Designing a helical minibinder against the replication control protein YabA

The target is YabA, a DNA replication initiation control protein from Bacilli; the sequence used here may be only one domain of it. In Bacillus subtilis, YabA is known as a negative regulator of replication initiation.

Target sequence: MDQQRIAMRVQLLQERIEQLQSELQELLLVVHDLATENQRLSLENAHLHERARKYIDKQPTVEGEAMHYLRQLYEEGFHICNVNYGSLRKGDCLFCLQGLERV

The site lies mostly on the target's long N-terminal helix, from Met1 to Leu41. Along it runs a strip of leucine, isoleucine and valine, bordered by charged and polar residues such as Arg9, Arg16, Glu23, Glu37 and Asn38. A second patch, from Glu65 to Leu88, adds Tyr69, Leu73, Glu76 and Phe78.

The starting binder is an 81-residue minibinder whose contacts come from two helices.

Starting design: SMSRAERERRIAELLIEYIRLGLQLIEVFGQILEAYNRVQSAPKGSPEARAALAEIERLFQEEERIQAEMDRVMAEIRRLQ

In silico complex, binder last:
């Protein structure tokens, strides 16, 4: 593969990364809906969200989107903290609120 | 036939797998960007530049493999809906 073709594909990668990250964020919401109906999946969902958040934080172009996603989940009644991620809240959670304050 | 609860559980498992593959794909994209920086930083035609270009080619093949698997997983999700 010559360097000119590689450069063209690399130029398009940033746009593909953003599109894929947006798609994965939407699918995490779908998994949350299914997980609230099946509590067996809630731990696996929390691990996926934590991994996605860490990877998104390494990509400067999506940092703001990760914060908006977490606020939306919290507003919809979900835990976003590492301990209870993906479970429905019974009220405000100090661990979640600390995460939203620091990020 | 599969019950509604059983179908929903299977779809959730497939979505989790799709997301895991998507995270791997994002990591591959980052590795391509890092390898491309090495191509640009190395003297033209150097062993370092050639090694980085070979790595990019390998990573594009890995990208295609992961994308094909993601497509298969999504097709199965659609079949279950």
């Amino acid at each position: 593969m010559d360097q000119q073709r590689i450069a063209m594909r690399v130029q398009l990668l940033q746009e593909r990364i953003e599109q894929l990250q947006s798609e994965l964020q939407e699918l995490l919401l779908v998994v949350h809906d299914l997980a609230t109906e099946n509590q067996r999946l809630s731990l696996e969902n929390a691990h996926l969200h934590e991994r996605a958040r860490k990877y998104i934080d390494k990509q400067p172009t999506v940092e703001g989107e990760a914060m908006h996603y977490l606020r939306q989940l919290y507003e919809e009644g979900f835990h976003i903290c590492n301990v209870n991620y993906g479970s429905l809240r019974k009220g405000d959670c100090l661990f979640c609120l600390q995460g939203l304050e620091r990020v | 036939s599969m019950s509604r609860a059983e179908r929903e559980r299977r779809i959730a498992e497939l979505l989790i797998e799709y997301i895991r593959l998507g995270l791997q794909l994002i990591e591959v994209f980052g590795q391509i960007l890092e390898a491309y920086n090495r191509v640009q930083s190395a003297p033209k035609g150097s062993p370092e530049a050639r090694a980085a270009l070979a790595e990019i080619e390998r990573l594009f093949q890995e990208e295609e493999r992961i994308q094909a698997e993601m497509d298969r997983v999504m097709a199965e999700i659609r079949r279950l809906q």

Its first helix does most of the work. From one end to the other, binder residues Ala12, Leu15, Ile16, Tyr18, Ile19, Leu25, Ile26, Phe29, Ile32, Leu33 and Tyr36 follow the target's greasy strip from Leu34 back to Ile6. The second helix adds Leu53, Ile56 and Phe60 near the target's N-terminus, and Glu63, which pairs with target Arg9 and Arg16. Nothing here was tested at the bench: the structures and the effects on binding are all model predictions. Each variant was built on the template, meaning the best design so far, and replaced it only if predicted to be better.

The first variant carried two substitutions in helix 1, alanine 12 to arginine and isoleucine 26 to valine. It was predicted to bind worse than the template, which was kept. Ala12 had packed against target Leu34, whereas Arg12 made only slight contact with Leu34 and Asn38. Val26 still reached Leu20. A long charged side chain probably suits the greasy surface of Leu34 poorly, though the pair was not separated.

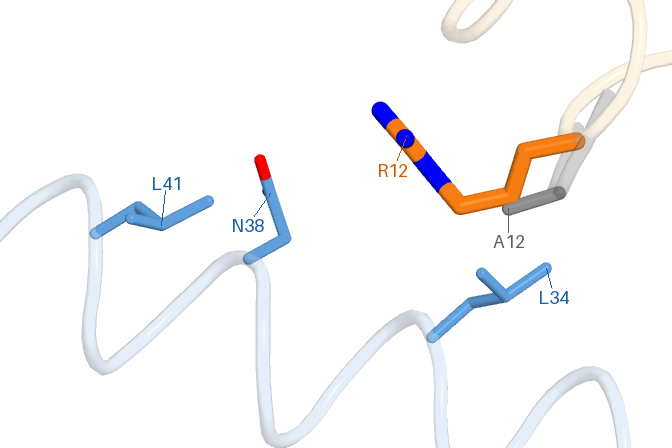
Close-up of alanine 12 to arginine, with the old side chain in gray, the new one in orange and target residues Leu34, Asn38 and Leu41 in blue. Only one of the repeated predictions is pictured each time, with dashes for its possible hydrogen bonds; the text counts only contacts that most of the models share.

Next came tyrosine 18 to histidine with glycine 22 to methionine. Together they were predicted to destabilize the complex, and the template stayed. Tyr18 had hydrogen-bonded to target Glu23 and packed on Glu23, Leu24 and Leu27; His18 kept only Leu27. Met22 gained contacts with Leu20, Glu23 and Leu24, which evidently did not compensate. The smaller ring at 18 likely covered less of the target.

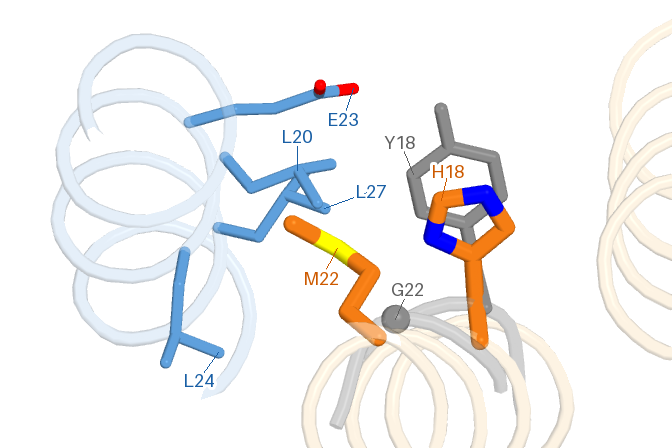
Close-up of tyrosine 18 to histidine and glycine 22 to methionine, with target residues Leu20, Glu23, Leu24 and Leu27.

Arginine 9 to phenylalanine was then combined with glycine 22 to tryptophan. This variant underperformed the template in silico by a wide margin and was dropped. The model could not place the binder with confidence, so there are no new contacts to interpret. In the template, Arg9 only grazed target Asn38 and Gly22 sat lightly against Leu20 and Leu24. The large tryptophan may not fit there, but either substitution could be responsible.

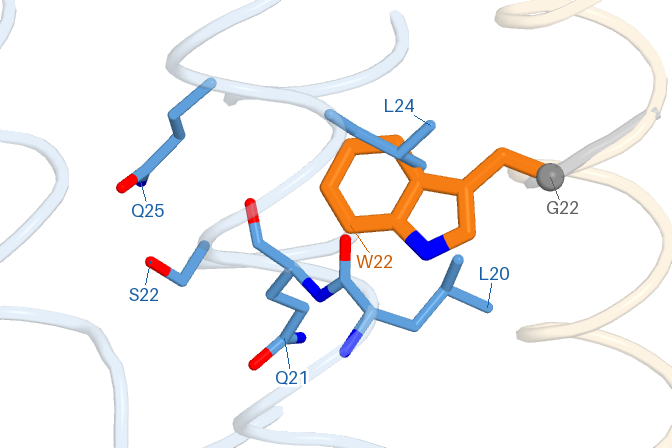
Close-up of glycine 22 to tryptophan, laid onto the earlier design's pose, with target residues Leu20, Gln21, Ser22, Leu24 and Gln25.

Alanine 12 to proline and glutamate 13 to glutamine gave a variant predicted to bind about as well as the template, which therefore remained. Pro12 still packed on target Leu34, and residue 13 had no steady contact before or after. Proline often disturbs helices, yet no penalty appeared, and the contacts do not say why.

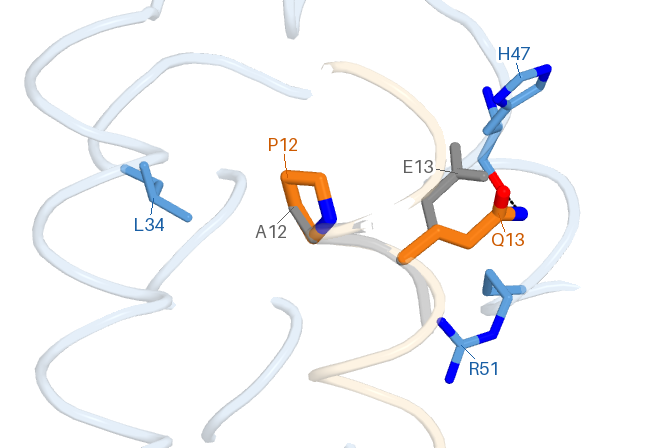
Close-up of alanine 12 to proline and glutamate 13 to glutamine, with the old binder laid onto the new pose and target residues Leu34, His47 and Arg51.

In the following variant, glutamate 13 became aspartate and isoleucine 32 became valine. The predicted effect was close to nil, and the template was unchanged. Position 13 again touched nothing steadily, while Val32 held the contact with target Leu13 that Ile32 had made. The two side chains are both greasy and similar in size, which probably explains the tolerance.

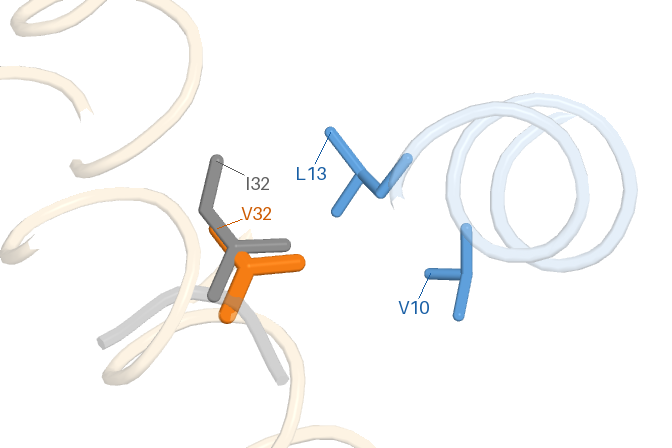
Close-up of isoleucine 32 to valine, with target residues Val10 and Leu13.

Glutamate 27 to arginine was paired with tyrosine 36 to leucine. The variant was computed to be neither favorable nor unfavorable, and it was not carried forward. Residue 27 had no steady target contact in either form. Tyr36 had packed on target Ile6, Ala7 and Val10; Leu36 met Ile6 and Val10 only lightly. The pose also shifted, bringing Leu25 and Ile26 against Ile17, and these new greasy contacts may have offset the loss.

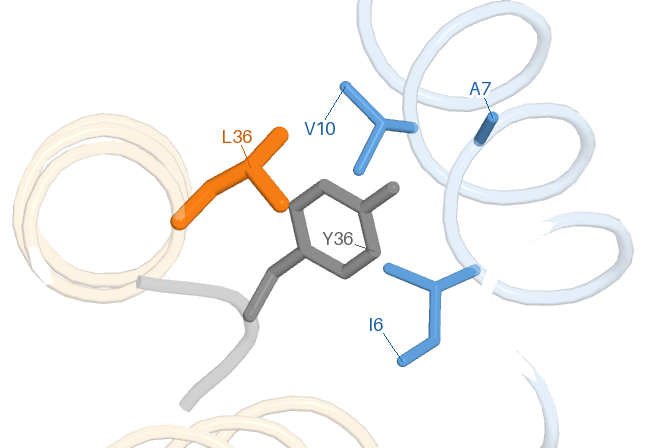
Close-up of tyrosine 36 to leucine, with target residues Ile6, Ala7 and Val10.

Glutamate 8 to alanine and arginine 20 to glutamine came next, with no real predicted change, so the template stood. Ala8 lost the packing that Glu8 had made on target Leu34, and residue 20 had no steady contact either way. The glutamate's contact apparently contributed little, as might be expected of a charged group beside a leucine.

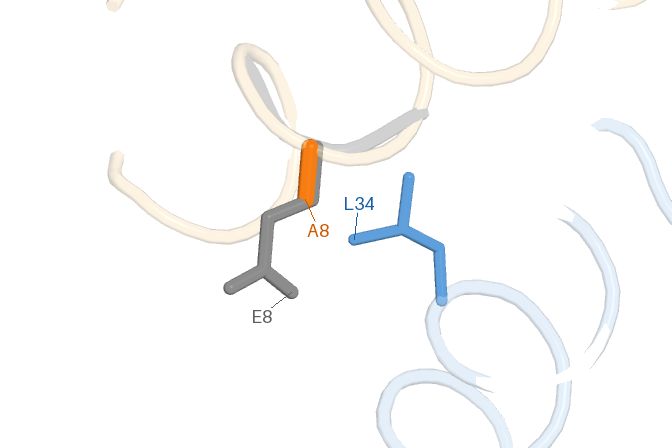
Close-up of glutamate 8 to alanine, with the old binder laid onto the new pose and target residue Leu34.

A single substitution followed, isoleucine 16 to threonine. It performed on a par with the template in silico and was not adopted. Ile16 had packed on target Val31, while the smaller, more polar Thr16 only brushed it. The model seems to count this one contact as minor.

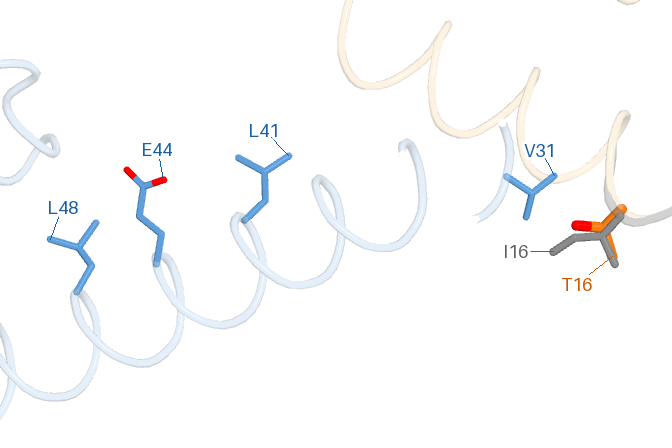
Close-up of isoleucine 16 to threonine, with target residues Val31, Leu41, Glu44 and Leu48.

Position 18 was revisited with tyrosine 18 to lysine, alongside glutamate 27 to methionine. The predicted effect was strongly negative, and the template was retained. No reliable placement emerged, so what Lys18 might touch is unknown. It lacks the aromatic ring that Tyr18 laid over target Glu23, Leu24 and Leu27, a plausible cause of the loss, although Met27 was never tested alone.

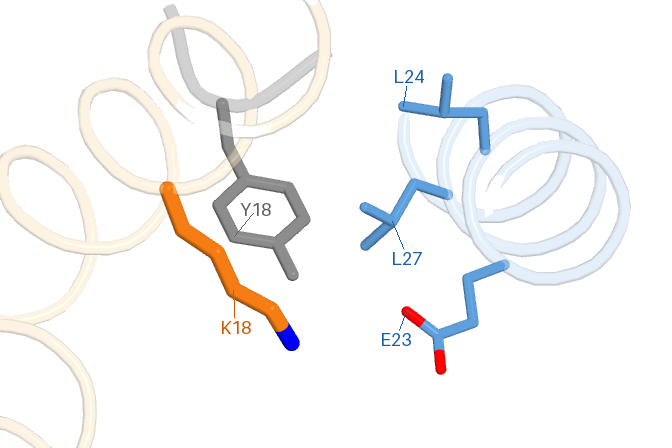
Close-up of tyrosine 18 to lysine, with target residues Glu23, Leu24 and Leu27.

Arginine 9 to glutamine was joined by arginine 20 to isoleucine. The result was predicted to match the template, not improve on it. Gln9 formed a hydrogen bond to target Asn38, where Arg9 had made only glancing contact, and Ile20 still met nothing steadily. One added polar contact was evidently not enough to shift the prediction.

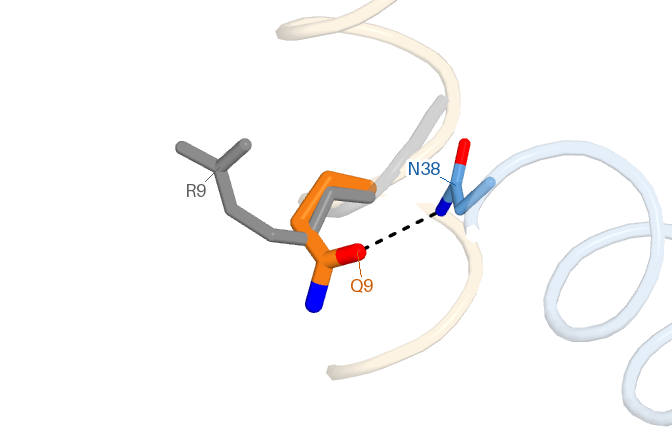
Close-up of arginine 9 to glutamine, with the old binder laid onto the new pose and target residue Asn38.

Phenylalanine 29 to asparagine and tyrosine 36 to asparagine were introduced together, and the variant was predicted to bind far worse. The template was kept. Asn29 retained target Leu13 and Ile17 but lost Arg16; Asn36 kept Val10 and lost Ile6 and Ala7. Replacing two large aromatic rings with small polar side chains on a greasy surface is the likely reason, with the shares of blame unresolved.

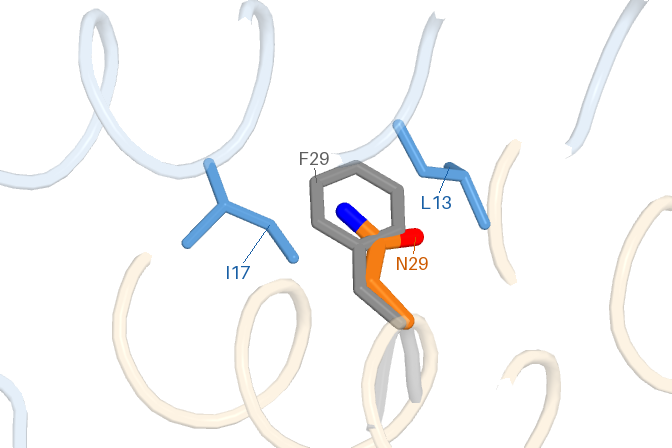
Close-up of phenylalanine 29 to asparagine, with the old binder laid onto the new pose and target residues Leu13 and Ile17.

The next variant combined leucine 33 to tyrosine in helix 1 with phenylalanine 60 to aspartate in helix 2. It was computed to be unfavorable, leaving the template in place. Tyr33 moved from target Leu13 to Val10. Asp60 lost all steady contact, where Phe60 had packed on Met1 and Arg9. The pose shifted too, and Glu63 lost its salt bridge with Arg9. Trading a large greasy ring for a small charged group probably weakened this end, but Tyr33 may share the blame.

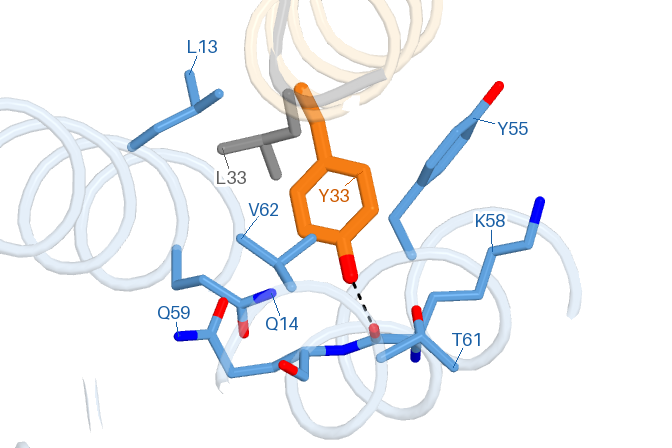
Close-up of leucine 33 to tyrosine, with the old binder laid onto the new pose and target residues Leu13, Gln14, Tyr55, Lys58, Gln59, Thr61 and Val62.

Arginine 9 to asparagine was tried with isoleucine 26 to glycine. This pair was predicted to destabilize the complex, and the template remained. Asn9 grazed target Asn38 much as Arg9 had. Gly26, having no side chain, barely met Leu20, on which Ile26 had packed. That lost greasy contact is the likelier cause, though not an isolated one.

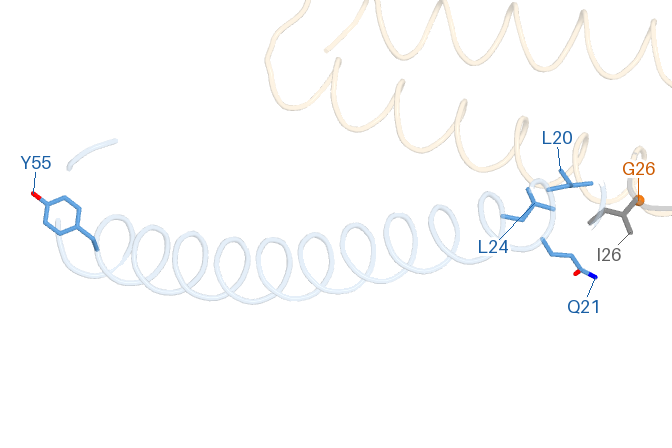
Close-up of isoleucine 26 to glycine, with target residues Leu20, Gln21, Leu24 and Tyr55.

Leucine 23 to arginine was made alone. It was predicted to stabilize the complex, and this variant became the new template. Leu23 had scarcely met target Leu24. The side chain of Arg23 instead hydrogen-bonded to the backbone of Glu76 and packed on Phe78 and Leu88. Its length and charge probably let it use the second patch, beyond the leucine's reach.

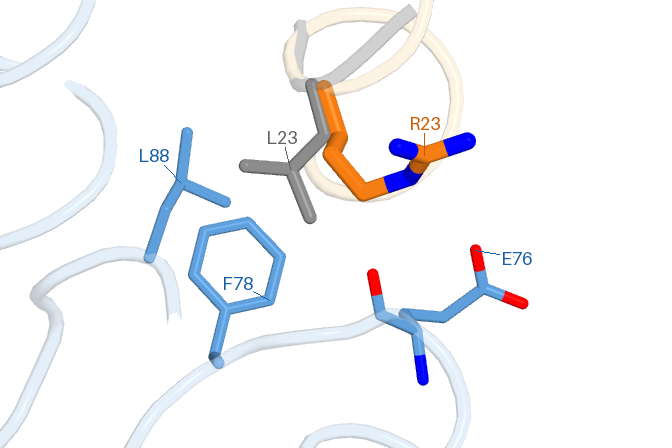
Close-up of leucine 23 to arginine, with the old binder laid onto the new pose and target residues Glu76, Phe78 and Leu88.

On that template, glutamate 8 to asparagine was combined with glutamate 57 to arginine, in helix 2. The variant outperformed it in silico and took its place. Asn8 kept the packing on target Leu34 and added packing and a hydrogen bond to Asn38, which also received a hydrogen bond from the backbone of binder Ala5. At 57, the glutamate had packed on Met1; the arginine's side chain hydrogen-bonded to Met1's backbone. New polar contacts at both sites fit the gain, but its division between them is unknown.

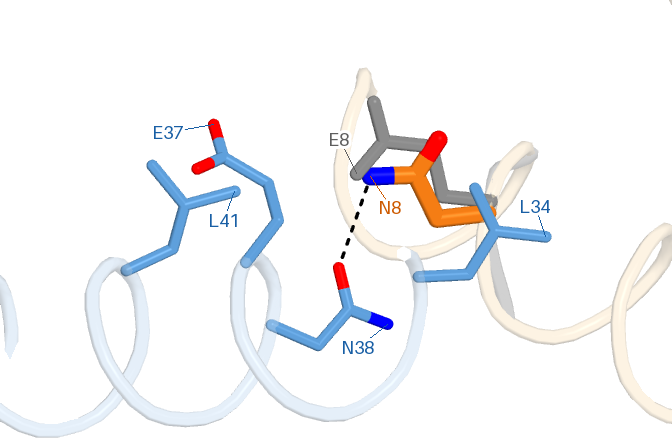
Close-up of glutamate 8 to asparagine, with target residues Leu34, Glu37, Asn38 and Leu41.

Last came glutamine 24 to arginine, for which the predicted effect was negligible; the template was not replaced. Neither side chain had a steady target contact, which is consistent with the flat result.

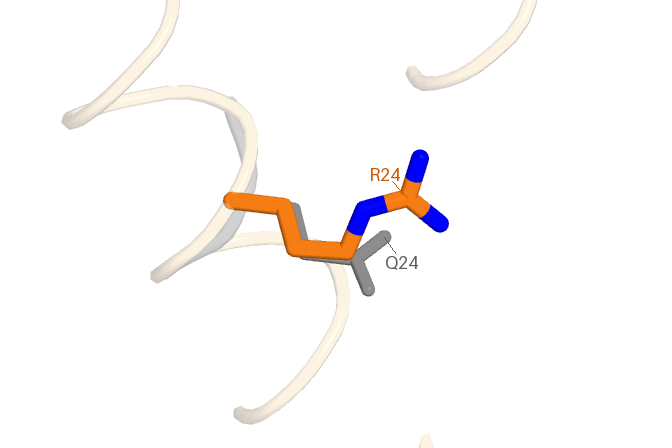
Close-up of glutamine 24 to arginine, with no target residue close enough to be drawn.

The overall best is thus the starting design with three substitutions: asparagine 8, arginine 23 and arginine 57. It is predicted to bind far better than the start, through a confidently modelled interface.

Final design: SMSRAERNRRIAELLIEYIRLGRQLIEVFGQILEAYNRVQSAPKGSPEARAALAEIRRLFQEEERIQAEMDRVMAEIRRLQ

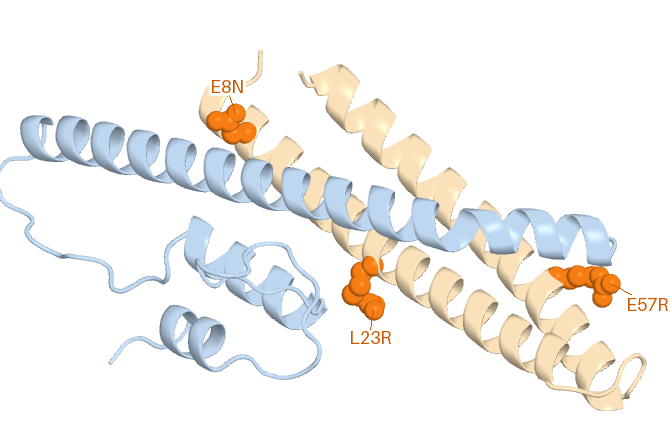
The whole final complex, with the target in pale blue, the binder in pale orange and the side chains that differ from the start as orange spheres.

In this model, Arg23 also forms a salt bridge with target Glu76, and Arg9 forms one with Glu65.

What this target wants, as far as the predictions show, is a long helix with a continuous greasy face and well-placed polar groups at its edges. Position 18 favors tyrosine, which packs and hydrogen-bonds at once; histidine and lysine both came out worse, each alongside another change. Position 26 favors a greasy side chain with some bulk, since glycine lost the contact with Leu20. Phenylalanine 29 and phenylalanine 60 look worth keeping, though each was tested only in a pair. Tyrosine 36 tolerated leucine in one pairing but not asparagine in another, so greasy character may matter more there than the ring. Positions 16 and 32 accepted smaller side chains.

At the edges, arginine at 23 is the clearest gain, having been tested alone. Asparagine at 8 and arginine at 57 are favored as a pair. Positions 13, 20 and 24 made no steady contact when they were changed and offered little to gain. The predictions advise against small polar or acidic side chains on the greasy face and, more tentatively, against bulk at glycine 22 and arginine at 12.